The target was the DUF1707 domain-containing protein from Streptomyces.

Target sequence: MADEQDVPTERGLLRVSDAEREAAAGRLQAAVGEGRLSLEELDRRVAALYAARTRGEMEAVTADLPVEATPKSLRIHRVKSLSRIDGRWQVPAVLTVDCYDALVRLDFRQAAFVHPEVRIELSATKSLLRLRLPPGAVVDANGLVFHKAFVRNRVRPAKGVPGGARFVVTGQLVKGMLILR

Starting nanobody, numbered sequentially along the chain: QVQLQQSGGGLVQAGGSLRLSCAASGRSFSSYAMGWFRQAPGKEREFVGGIWGIGDSTTYADSVRGRFTISRDDAKATVYLQMNSLKPEDTAVYYCATARLEDFDAFFDGPLIWGQGTQVTVSS

A model of the two together, with the target as the first chain:
């Protein structure tokens, strides 16, 4: 049988479409509006963006900015289901979790963080939730209200891992369980 | 240590109903999340539904929602799977499974404690 080769279309080697350039330019303009870039810096990066020929080159132009596919907020709605999010997903600044009769795992250990703080707003009824957090994460769940429910915070400081993402958990949990770690 | 004993399978016509039972022995039954999985010939084992203890919350796979109902009887340490409106694609070996409630994450990727399996065959 023929040897299986590494996929030659690694994400960084793909050619950039005009639509992808326009999306990246929008991210640069948003960064100016958010105070992350000056207008002068915007001009330089737009020029580099339109000179880029591969996805890797384009991504380098915006590597230090929030990705457009990861908006400032994301809503997760789950009903009578078992689901999970894991791998290298993009974590928004605000994550709203609305679930009923659901078993949900959100695994942040390999996730990409573009925000220093992640707010998780729960509205969970009769549901079991686990948030698996990366080493060095700091969790503030003081704003979480619960009724006939259990919250177990098993987050531990990771030795030698400075400055992890900060998670703020708020909202309500009714007739369920939330496990952090 | 918890052990699971299953019963109630068999052959049934499409559109019919069956009730599976899974009796637990050993430690406190109320401290465990209980679930059902199934495995059709040549396919991966898949989640069917579970009952999680707190408020007797239940969850179902999309393929069975509305047709299957899970219940538990704590006094008998038994969980039931009521299967209605059965279809030929429901044909499989059904397994009950359990983990301590605080370890419910095992329902995603193990390890679980398994029952021995019960064959369900739905003829057209």
């Amino acid at each position: 049988m023929a040897d299986e080769q590494d996929v030659p279309t690694e994400r960084g080697l793909l050619r950039v479409s005009d639509a992808e350039r326009e999306a990246a330019a929008g991210r640069l303009q948003a960064a100016v509006g958010e105070g992350r870039l000056s207008l002068e810096e915007l001009d330089r990066r737009v020029a580099a963006l339109y000179a880029a020929r591969t996805r890797g080159e384009m991504e380098a132009v915006t590597a230090d900015l929030p990705v457009e596919a990861t908006p400032k907020s994301l809503r997760i709605h789950r009903v009578k289901s078992l689901s999970r999010i894991d791998g290298r997903w993009q974590v928004p600044a605000v994550l709203t979790v609305d679930c009923y009769d659901a078993l949900v795992r959100l695994d942040f250990r390999q996730a990409a963080f573009v925000h220093p703080e992640v707010r998780i707003e729960l509205s969970a009824t009769k549901s079991l939730l686990r948030l698996r957090l990366p080493p060095g994460a700091v969790v503030d769940a003081n704003g979480l209200v619960f009724h006939k429910a259990f919250v177990r915070n098993r987050v531990r400081p990771a030795k030698g891992v400075p400055g992890g993402a900060r998670f703020v958990v708020t909202g309500q949990l009714v007739k369920g369980m939330l496990i952090l770690r | 240590q918890v052990q699971l004993q299953q019963s109630g399978g068999g052959l049934v016509q499409a559109g019919g109903s069956l009730r599976l039972s899974c009796a637990a022995s050993g430690r406190s039954f109320s401290s465990y999340a209980m679930g059902w999985f199934r495995q059709a010939p040549g396919k991966e084992r898949e989640f069917v539904g579970g009952i999680w203890g707190i408020g007797d919350s239940t969850t179902y796979a999309d393929s069975v929602r509305g047709r299957f109902t899970i219940s538990r009887d704590d006094a008998k340490a038994t969980v039931y799977l009521q299967m209605n409106s059965l279809k030929p694609e429901d044909t499989a070996v059904y397994y009950c499974a359990t983990a301590r409630l605080e370890d419910f994450d095992a329902f995603f990727d193990g390890p679980l404690i398994w029952g021995q399996g019960t064959q369900v065959t739905v003829s057209s």

All structures and binding changes described here were computed, and none was measured.

Round 1 changed three of the binder's CDR2 residues: Ile54 to Asn, Ser57 to Tyr and Thr59 to Ala. In summary, this was a large predicted setback. Ile54 had packed on the target's Phe150, Lys175, Gly176 and Met177. Ser57 had hydrogen-bonded to target Asp101 and the Lys126 backbone, and Thr59 to the Asp101 backbone. The variant could not be docked reliably, and the loss could not be assigned to any one mutation. The starting nanobody remained the working design.

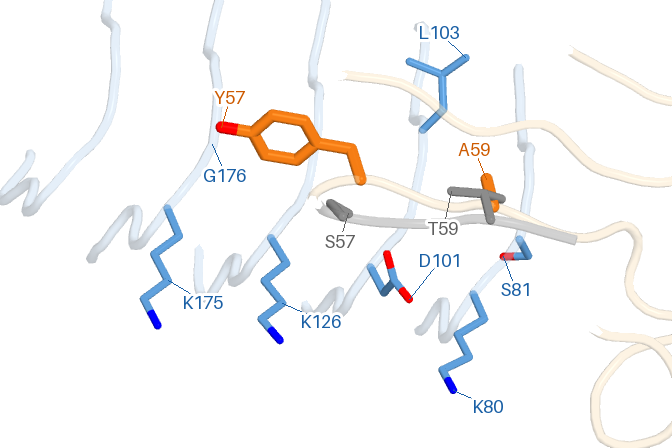
Ser57 to Tyr and Thr59 to Ala near target Lys80, Ser81, Asp101 and Lys126, with old side chains gray, new ones orange and target residues blue. Only one of the repeated predictions is pictured each time, with dashes for its possible hydrogen bonds; a bond that most other predictions lack is treated as absent in the text.

Round 2 changed Phe108 to Asp in CDR3. The modelling suggested much poorer binding. The binder's ring had rested on the target's strand residues Leu82, Ser83, Arg84, Leu103, Val104 and Arg105, and no dependable complex emerged without it. Despite the nearby arginines, a short carboxylate probably could not replace the nonpolar cover over the leucines. Phe108 stayed.

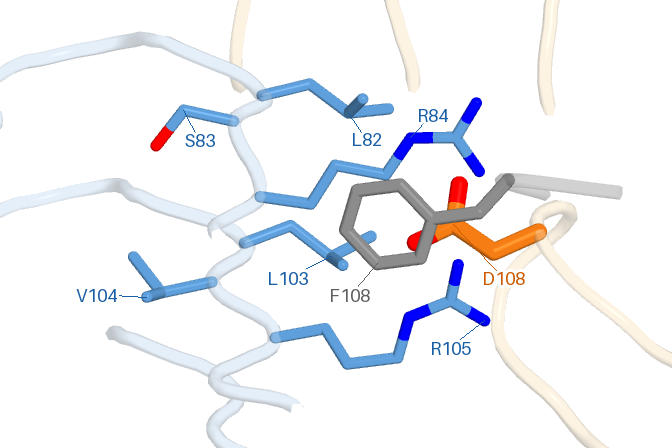
Phe108 to Asp, overlaid on the earlier pose, with target Leu82, Arg84, Leu103 and Arg105.

Round 3 tried Phe108 to Gln, and the prediction was strongly unfavorable. Glutamine is longer than aspartate and uncharged, yet its variant also lacked a credible binding position. This implied that the target's Leu82 and Leu103 patch was ill suited to polar side chains, charged or not. The mutation was dropped.

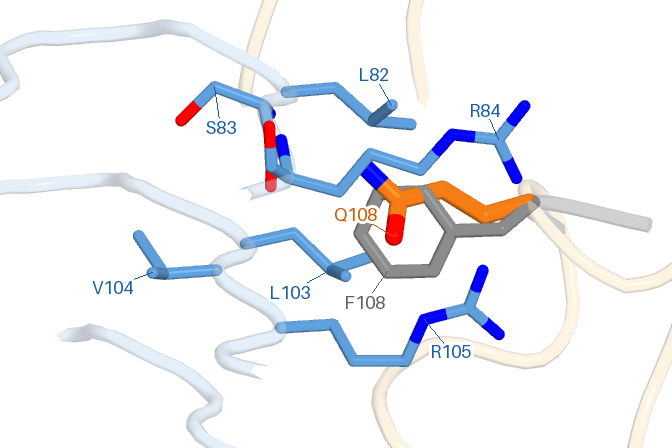
Phe108 to Gln, overlaid on the earlier pose, with target Leu82, Ser83, Leu103 and Arg105.

Round 4, Phe108 to Leu, came out as a predicted improvement. Leucine kept the packing on target Leu82, Ser83, Leu103 and Arg105, while contact with Arg84 and Val104 lapsed in this model. The site therefore seemed to need nonpolar character more than an aromatic ring, and the smaller side chain may have fitted more easily. Leu108 entered the working design.

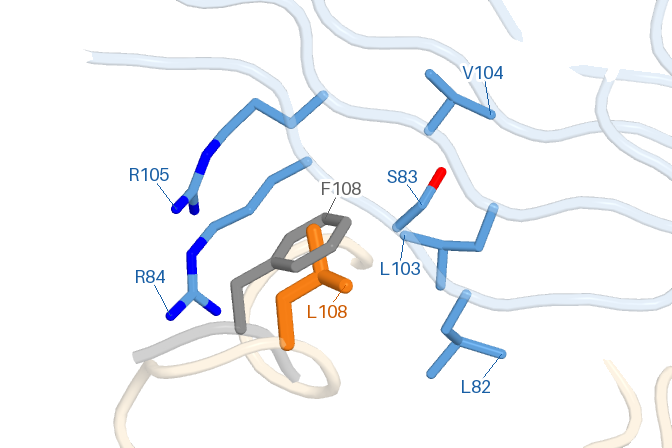
Phe108 to Leu beside target Leu82, Ser83, Arg84, Leu103, Val104 and Arg105.

Round 5 changed Ala33 to Ile in CDR1, and the calculation pointed to better binding. Alanine had made no consistent contact, and isoleucine only grazed the target's Leu128. So little contact did not explain the gain, though the added bulk may have supported neighboring binder loops. Ile33 was carried forward.

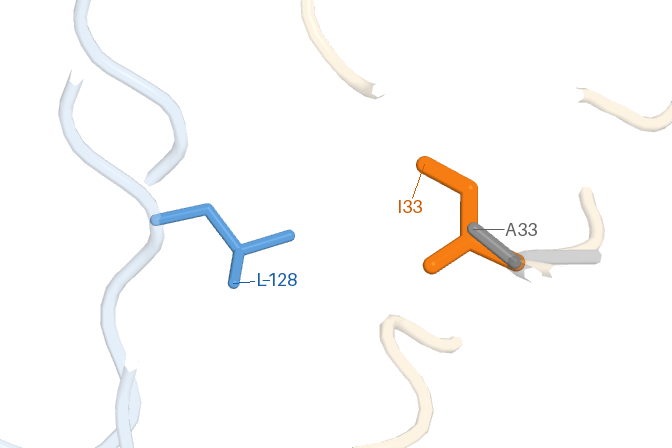
Ala33 to Ile next to target Leu128.

Round 6 combined Ile33 to Val in CDR1 with Leu101 to Ile and Leu108 to Val in CDR3. The set was predicted to be highly unfavorable. The binder's Leu101 had packed on target Leu128 and Met177, and Leu108 on the patch around Leu82 and Leu103. All the replacements were nonpolar, but the resulting complex was too uncertain to read. The shorter valines may have left gaps, although no mutation was isolated, and none was kept.

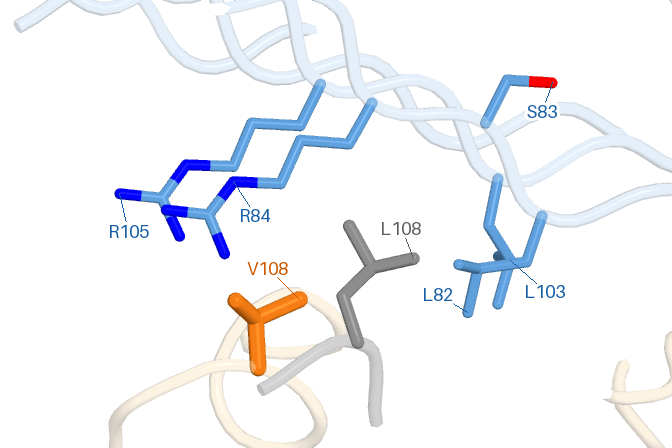
Leu108 to Val with target Leu82, Ser83, Arg84, Leu103 and Arg105.

Round 7 changed Gly55 to Asp in CDR2, which amounted to a major computed setback. The glycine had no steady contact with the target, and the variant gave no trustworthy arrangement, so contacts offered no explanation. Glycine permits backbone angles that other residues adopt poorly, and the loop may have depended on that freedom. Gly55 was retained.

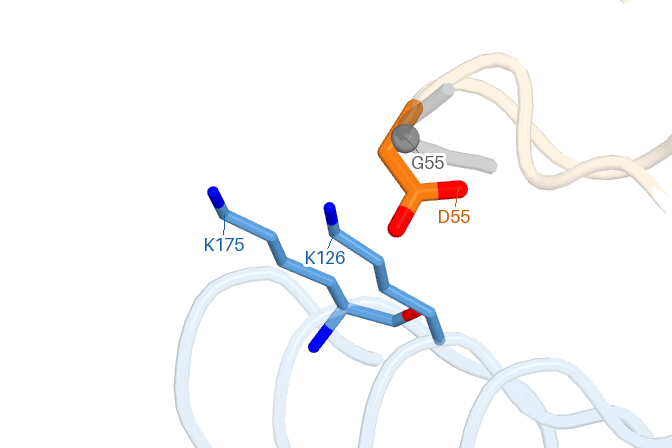
Gly55 to Asp, overlaid on the earlier pose, with target Lys126 and Lys175.

Round 8 tested Asp109 to Trp in CDR3. The model suggested far weaker binding. The binder's aspartate had formed salt bridges with target Arg84 and Arg105, and the tryptophan variant could not be placed with confidence. Removing the negative charge, adding a bulky ring, or both probably spoiled the match to these arginines. Asp109 stayed.

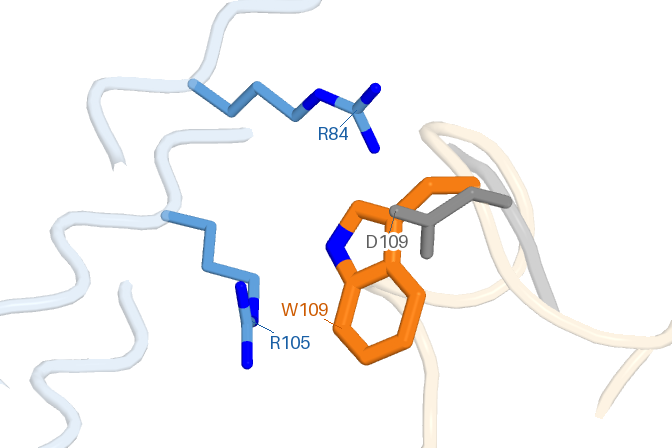
Asp109 to Trp beside target Arg84 and Arg105.

Round 9 changed Phe104 to Asp in CDR3, with a strongly unfavorable prediction. The binder's phenylalanine had covered target Leu103, Leu128, Leu129, Arg130 and Ile179, a largely hydrophobic stretch of strand surface. No convincing complex formed with aspartate, which probably gave up that packing and would have been costly to bury. The working design was unchanged.

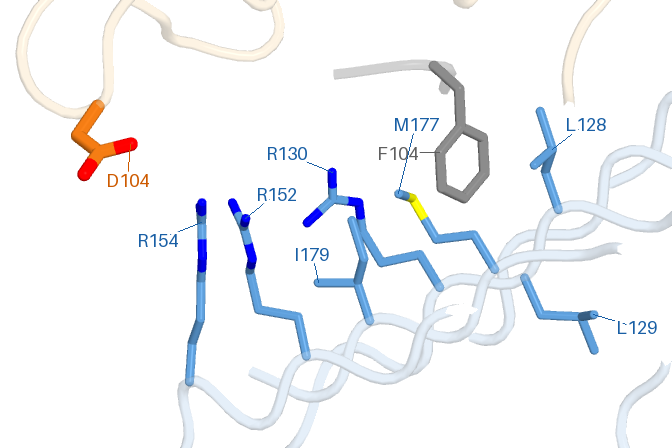
Phe104 to Asp, overlaid on the earlier pose, with target Leu128, Leu129, Arg130 and Ile179.

Round 10 brought together Thr59 to Leu in CDR2 with Leu101 to Ile and Phe104 to Trp in CDR3. The overall result was a predicted improvement. Leu59 kept threonine's packing on target Lys80 and Ser81 and extended it to Leu82 and Leu103. Ile101 held on to target Leu128 but let go of Met177. Trp104 gave up target Ile179 and reached Leu82, Val104 and Arg105, while still covering Leu103, Leu128, Leu129 and Arg130.

Elsewhere, the binder's Trp52 gained packing on target Lys126 and Ser127, its Thr58 backbone hydrogen-bonded to Lys80, and its Glu102 lost a salt bridge to Arg154. Fuller coverage of the target's leucines was a plausible reason for the gain, but this round could not apportion credit. All three mutations joined the working design.

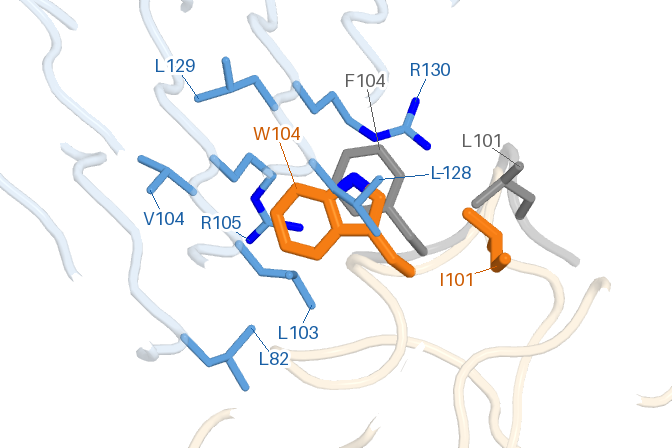
Phe104 to Trp and Leu101 to Ile with target Leu82, Leu103, Arg105, Leu128 and Arg130.

Round 11 reversed an earlier mutation, taking Leu108 to Phe. The computation indicated much poorer binding. The ring kept leucine's contacts with target Leu82, Arg84 and Arg105 and added Ser83, but the contacts that the binder's Trp52 and Thr58 had just gained disappeared. The larger residue may have shifted the nanobody on the target, so that extra local contact came at a cost in CDR2. Leu108 remained.

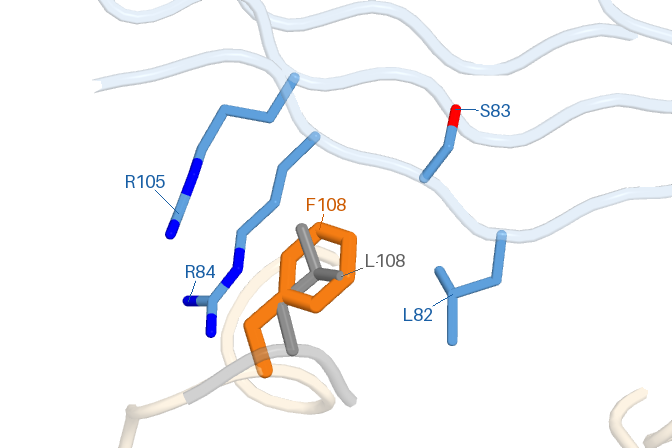
Leu108 to Phe beside target Leu82, Ser83, Arg84 and Arg105.

Round 12 made Ile33 to Tyr in CDR1, with Glu102 to Arg and Asp105 to Ser in CDR3. Together they were predicted to be very unfavorable. The binder's Asp105 had formed salt bridges with target Arg105, Arg130 and Arg132, its Glu102 backbone had hydrogen-bonded to Arg130, and Ile33 had brushed Leu103. No reliable complex was obtained. Removing acids and adding a positive charge opposite an arginine cluster was a likely cause, though the bulky tyrosine could also have contributed. All three were discarded.

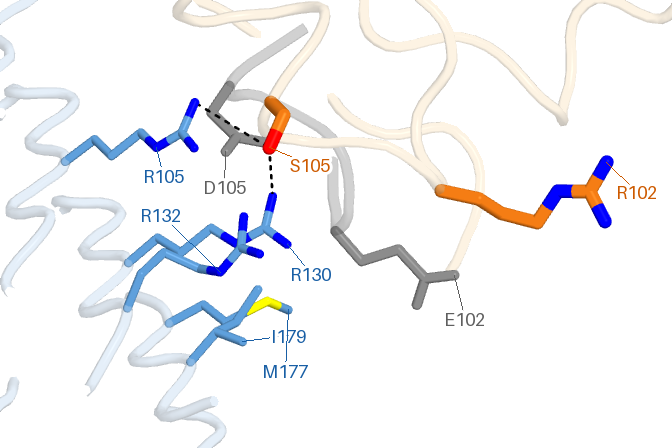
Asp105 to Ser and Glu102 to Arg with target Arg105, Arg130 and Arg132.

Round 13, Phe107 to Glu in CDR3, was a large setback in the model. The binder's phenylalanine had made only glancing contact with target Leu82, yet its replacement left the binding position unresolved. That contact hardly accounted for the result, and the ring may instead have helped hold CDR3 in shape. Phe107 was kept.

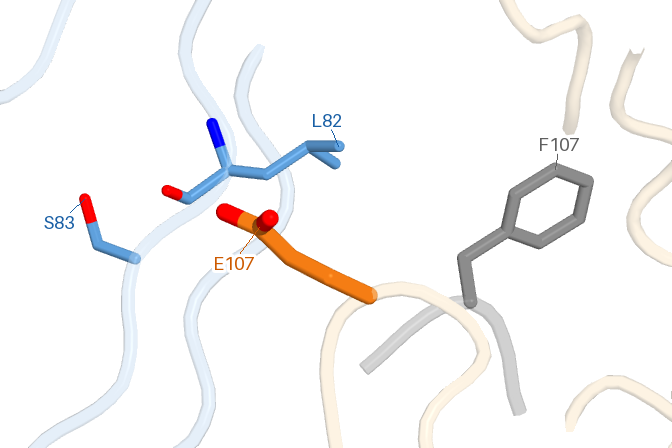
Phe107 to Glu near target Leu82 and Ser83.

Round 14 tried Phe107 to His, for which the modelling suggested much weaker binding. Histidine offered a ring, but a smaller and more polar one, and again no well-defined complex appeared. With the glutamate result, this hinted that the position needed hydrophobic bulk, perhaps for packing within the nanobody more than against target Leu82. The working design stood.

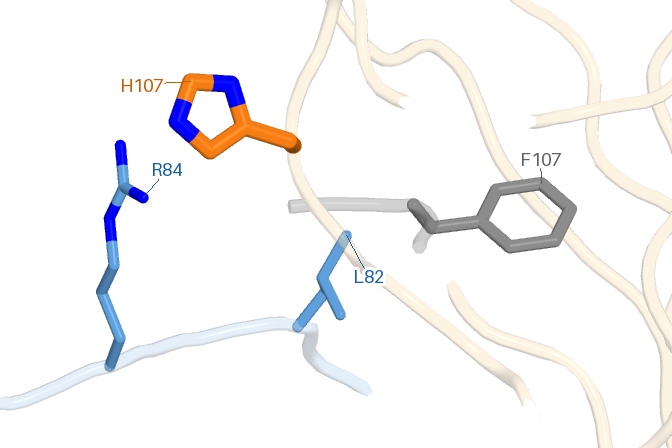
Phe107 to His, overlaid on the earlier pose, with target Leu82 and Arg84.

Round 15 changed Leu59 to Asn in CDR2, and the predicted effect was unfavorable. Asparagine still packed on target Lys80 and Ser81 and added a hydrogen bond to the Ser81 backbone, but no longer reached Leu82 or Leu103. The binder's Trp52 traded target Lys126 and Ser127 for Asp101, its Ile54 picked up Lys175, and its Asp56 lost a salt bridge to Lys126. The new contacts apparently did not repay those losses, so Leu59 stayed.

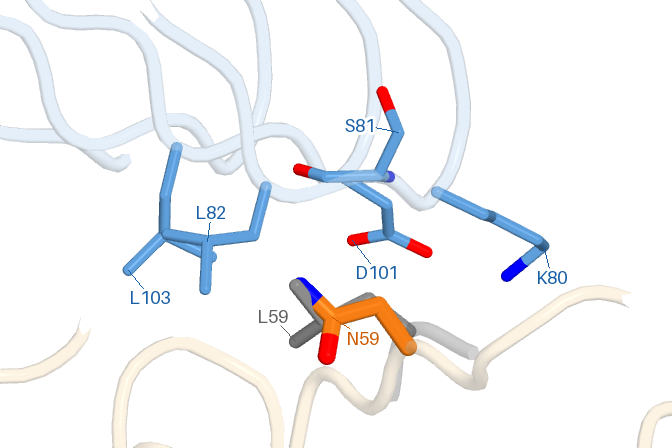
Leu59 to Asn with target Lys80, Ser81, Leu82, Asp101 and Leu103.

Round 16 took Trp104 back to Phe in CDR3, a predicted setback. The smaller ring contacted target Met177 and Ile179 but left Leu82, Val104 and Arg105. The binder's Leu59 also lost target Leu82 and Leu103, although its Leu108 gained Leu103, and Asp56 exchanged its salt bridge to Lys126 for a backbone hydrogen bond. This single reversal showed that the model preferred tryptophan in this design, probably because it spanned the leucine patch and helped seat Leu59. Trp104 was retained.

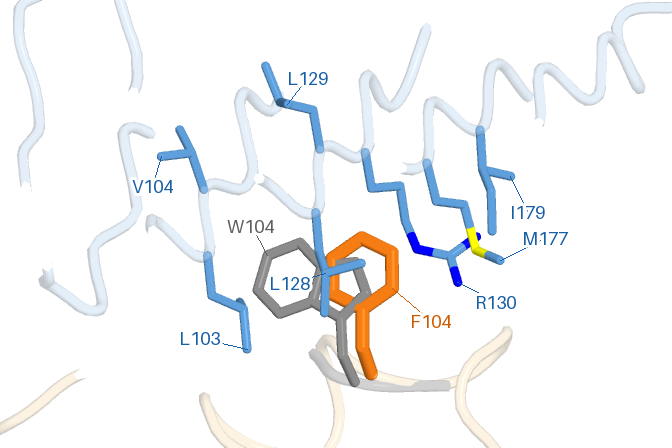
Trp104 to Phe with target Leu103, Val104, Leu128, Arg130, Met177 and Ile179.

Round 17 changed Ser57 to Trp in CDR2, and the calculation suggested poorer binding. By then the serine only skimmed target Asp101 and Lys126. Tryptophan packed on Lys126, but the binder's Trp52 lost its contacts with Lys126 and Ser127, and the Asp56 salt bridge disappeared. The large ring seemed to displace its neighbors from the target loop, and Ser57 was kept.

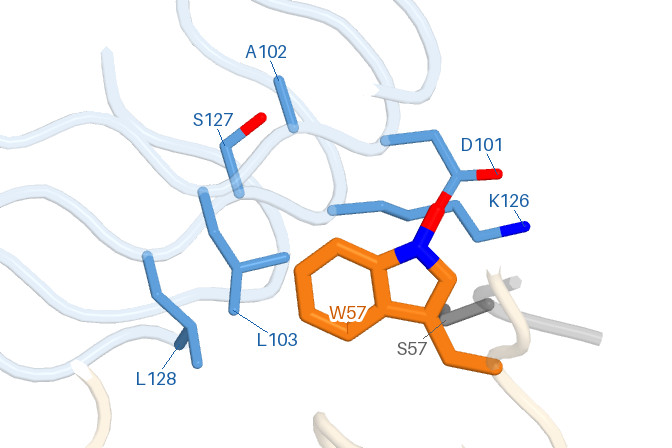
Ser57 to Trp with target Asp101, Lys126, Ser127 and Leu128.

The best design overall was the one from round 10, carrying Ala33 to Ile, Thr59 to Leu, Leu101 to Ile, Phe104 to Trp and Phe108 to Leu. It was predicted to bind far better than the starting nanobody, with a confidently modelled interface.

Final sequence: QVQLQQSGGGLVQAGGSLRLSCAASGRSFSSYIMGWFRQAPGKEREFVGGIWGIGDSTLYADSVRGRFTISRDDAKATVYLQMNSLKPEDTAVYYCATARIEDWDAFLDGPLIWGQGTQVTVSS

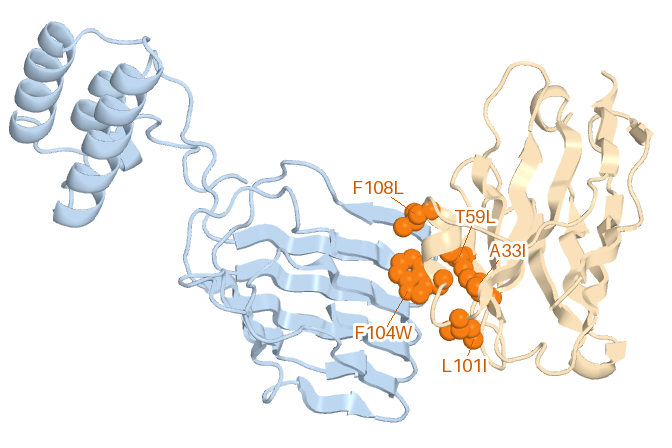
The whole final complex, with the target pale blue, the binder pale orange and side chains that differ from the start as orange spheres.

Taken together, the predictions favored nonpolar cover of the target's Leu82, Leu103 and Leu128, with each side chain sized to its place. On the binder this meant tryptophan over phenylalanine at 104, leucine over phenylalanine at 108, and leucine over asparagine at 59. Phe47, Trp52 and Ile101 completed the packing, though the value of Ile101 was never isolated. Isoleucine was preferred to alanine at 33 despite little direct contact.

Around that patch, the favored design met the target's positive charges with acids: binder Asp105 against Arg105, Arg130 and Arg132, Asp109 against Arg84 and Arg105, and Asp56 against Lys126. Hydrogen bonds from binder Thr58, Tyr60 and Arg65 to target Lys80, and from the Glu102 backbone to Arg130, lined the edges.

The predictions argued against polar replacements at binder positions 59, 104, 107 and 108, even near arginines, and against giving up the acids that faced those arginines. They also disfavored large rings at 57, 108 and 109. Gly55 and Phe107 were best left alone, since replacing either was predicted to be very costly even though they had little or no contact with the target.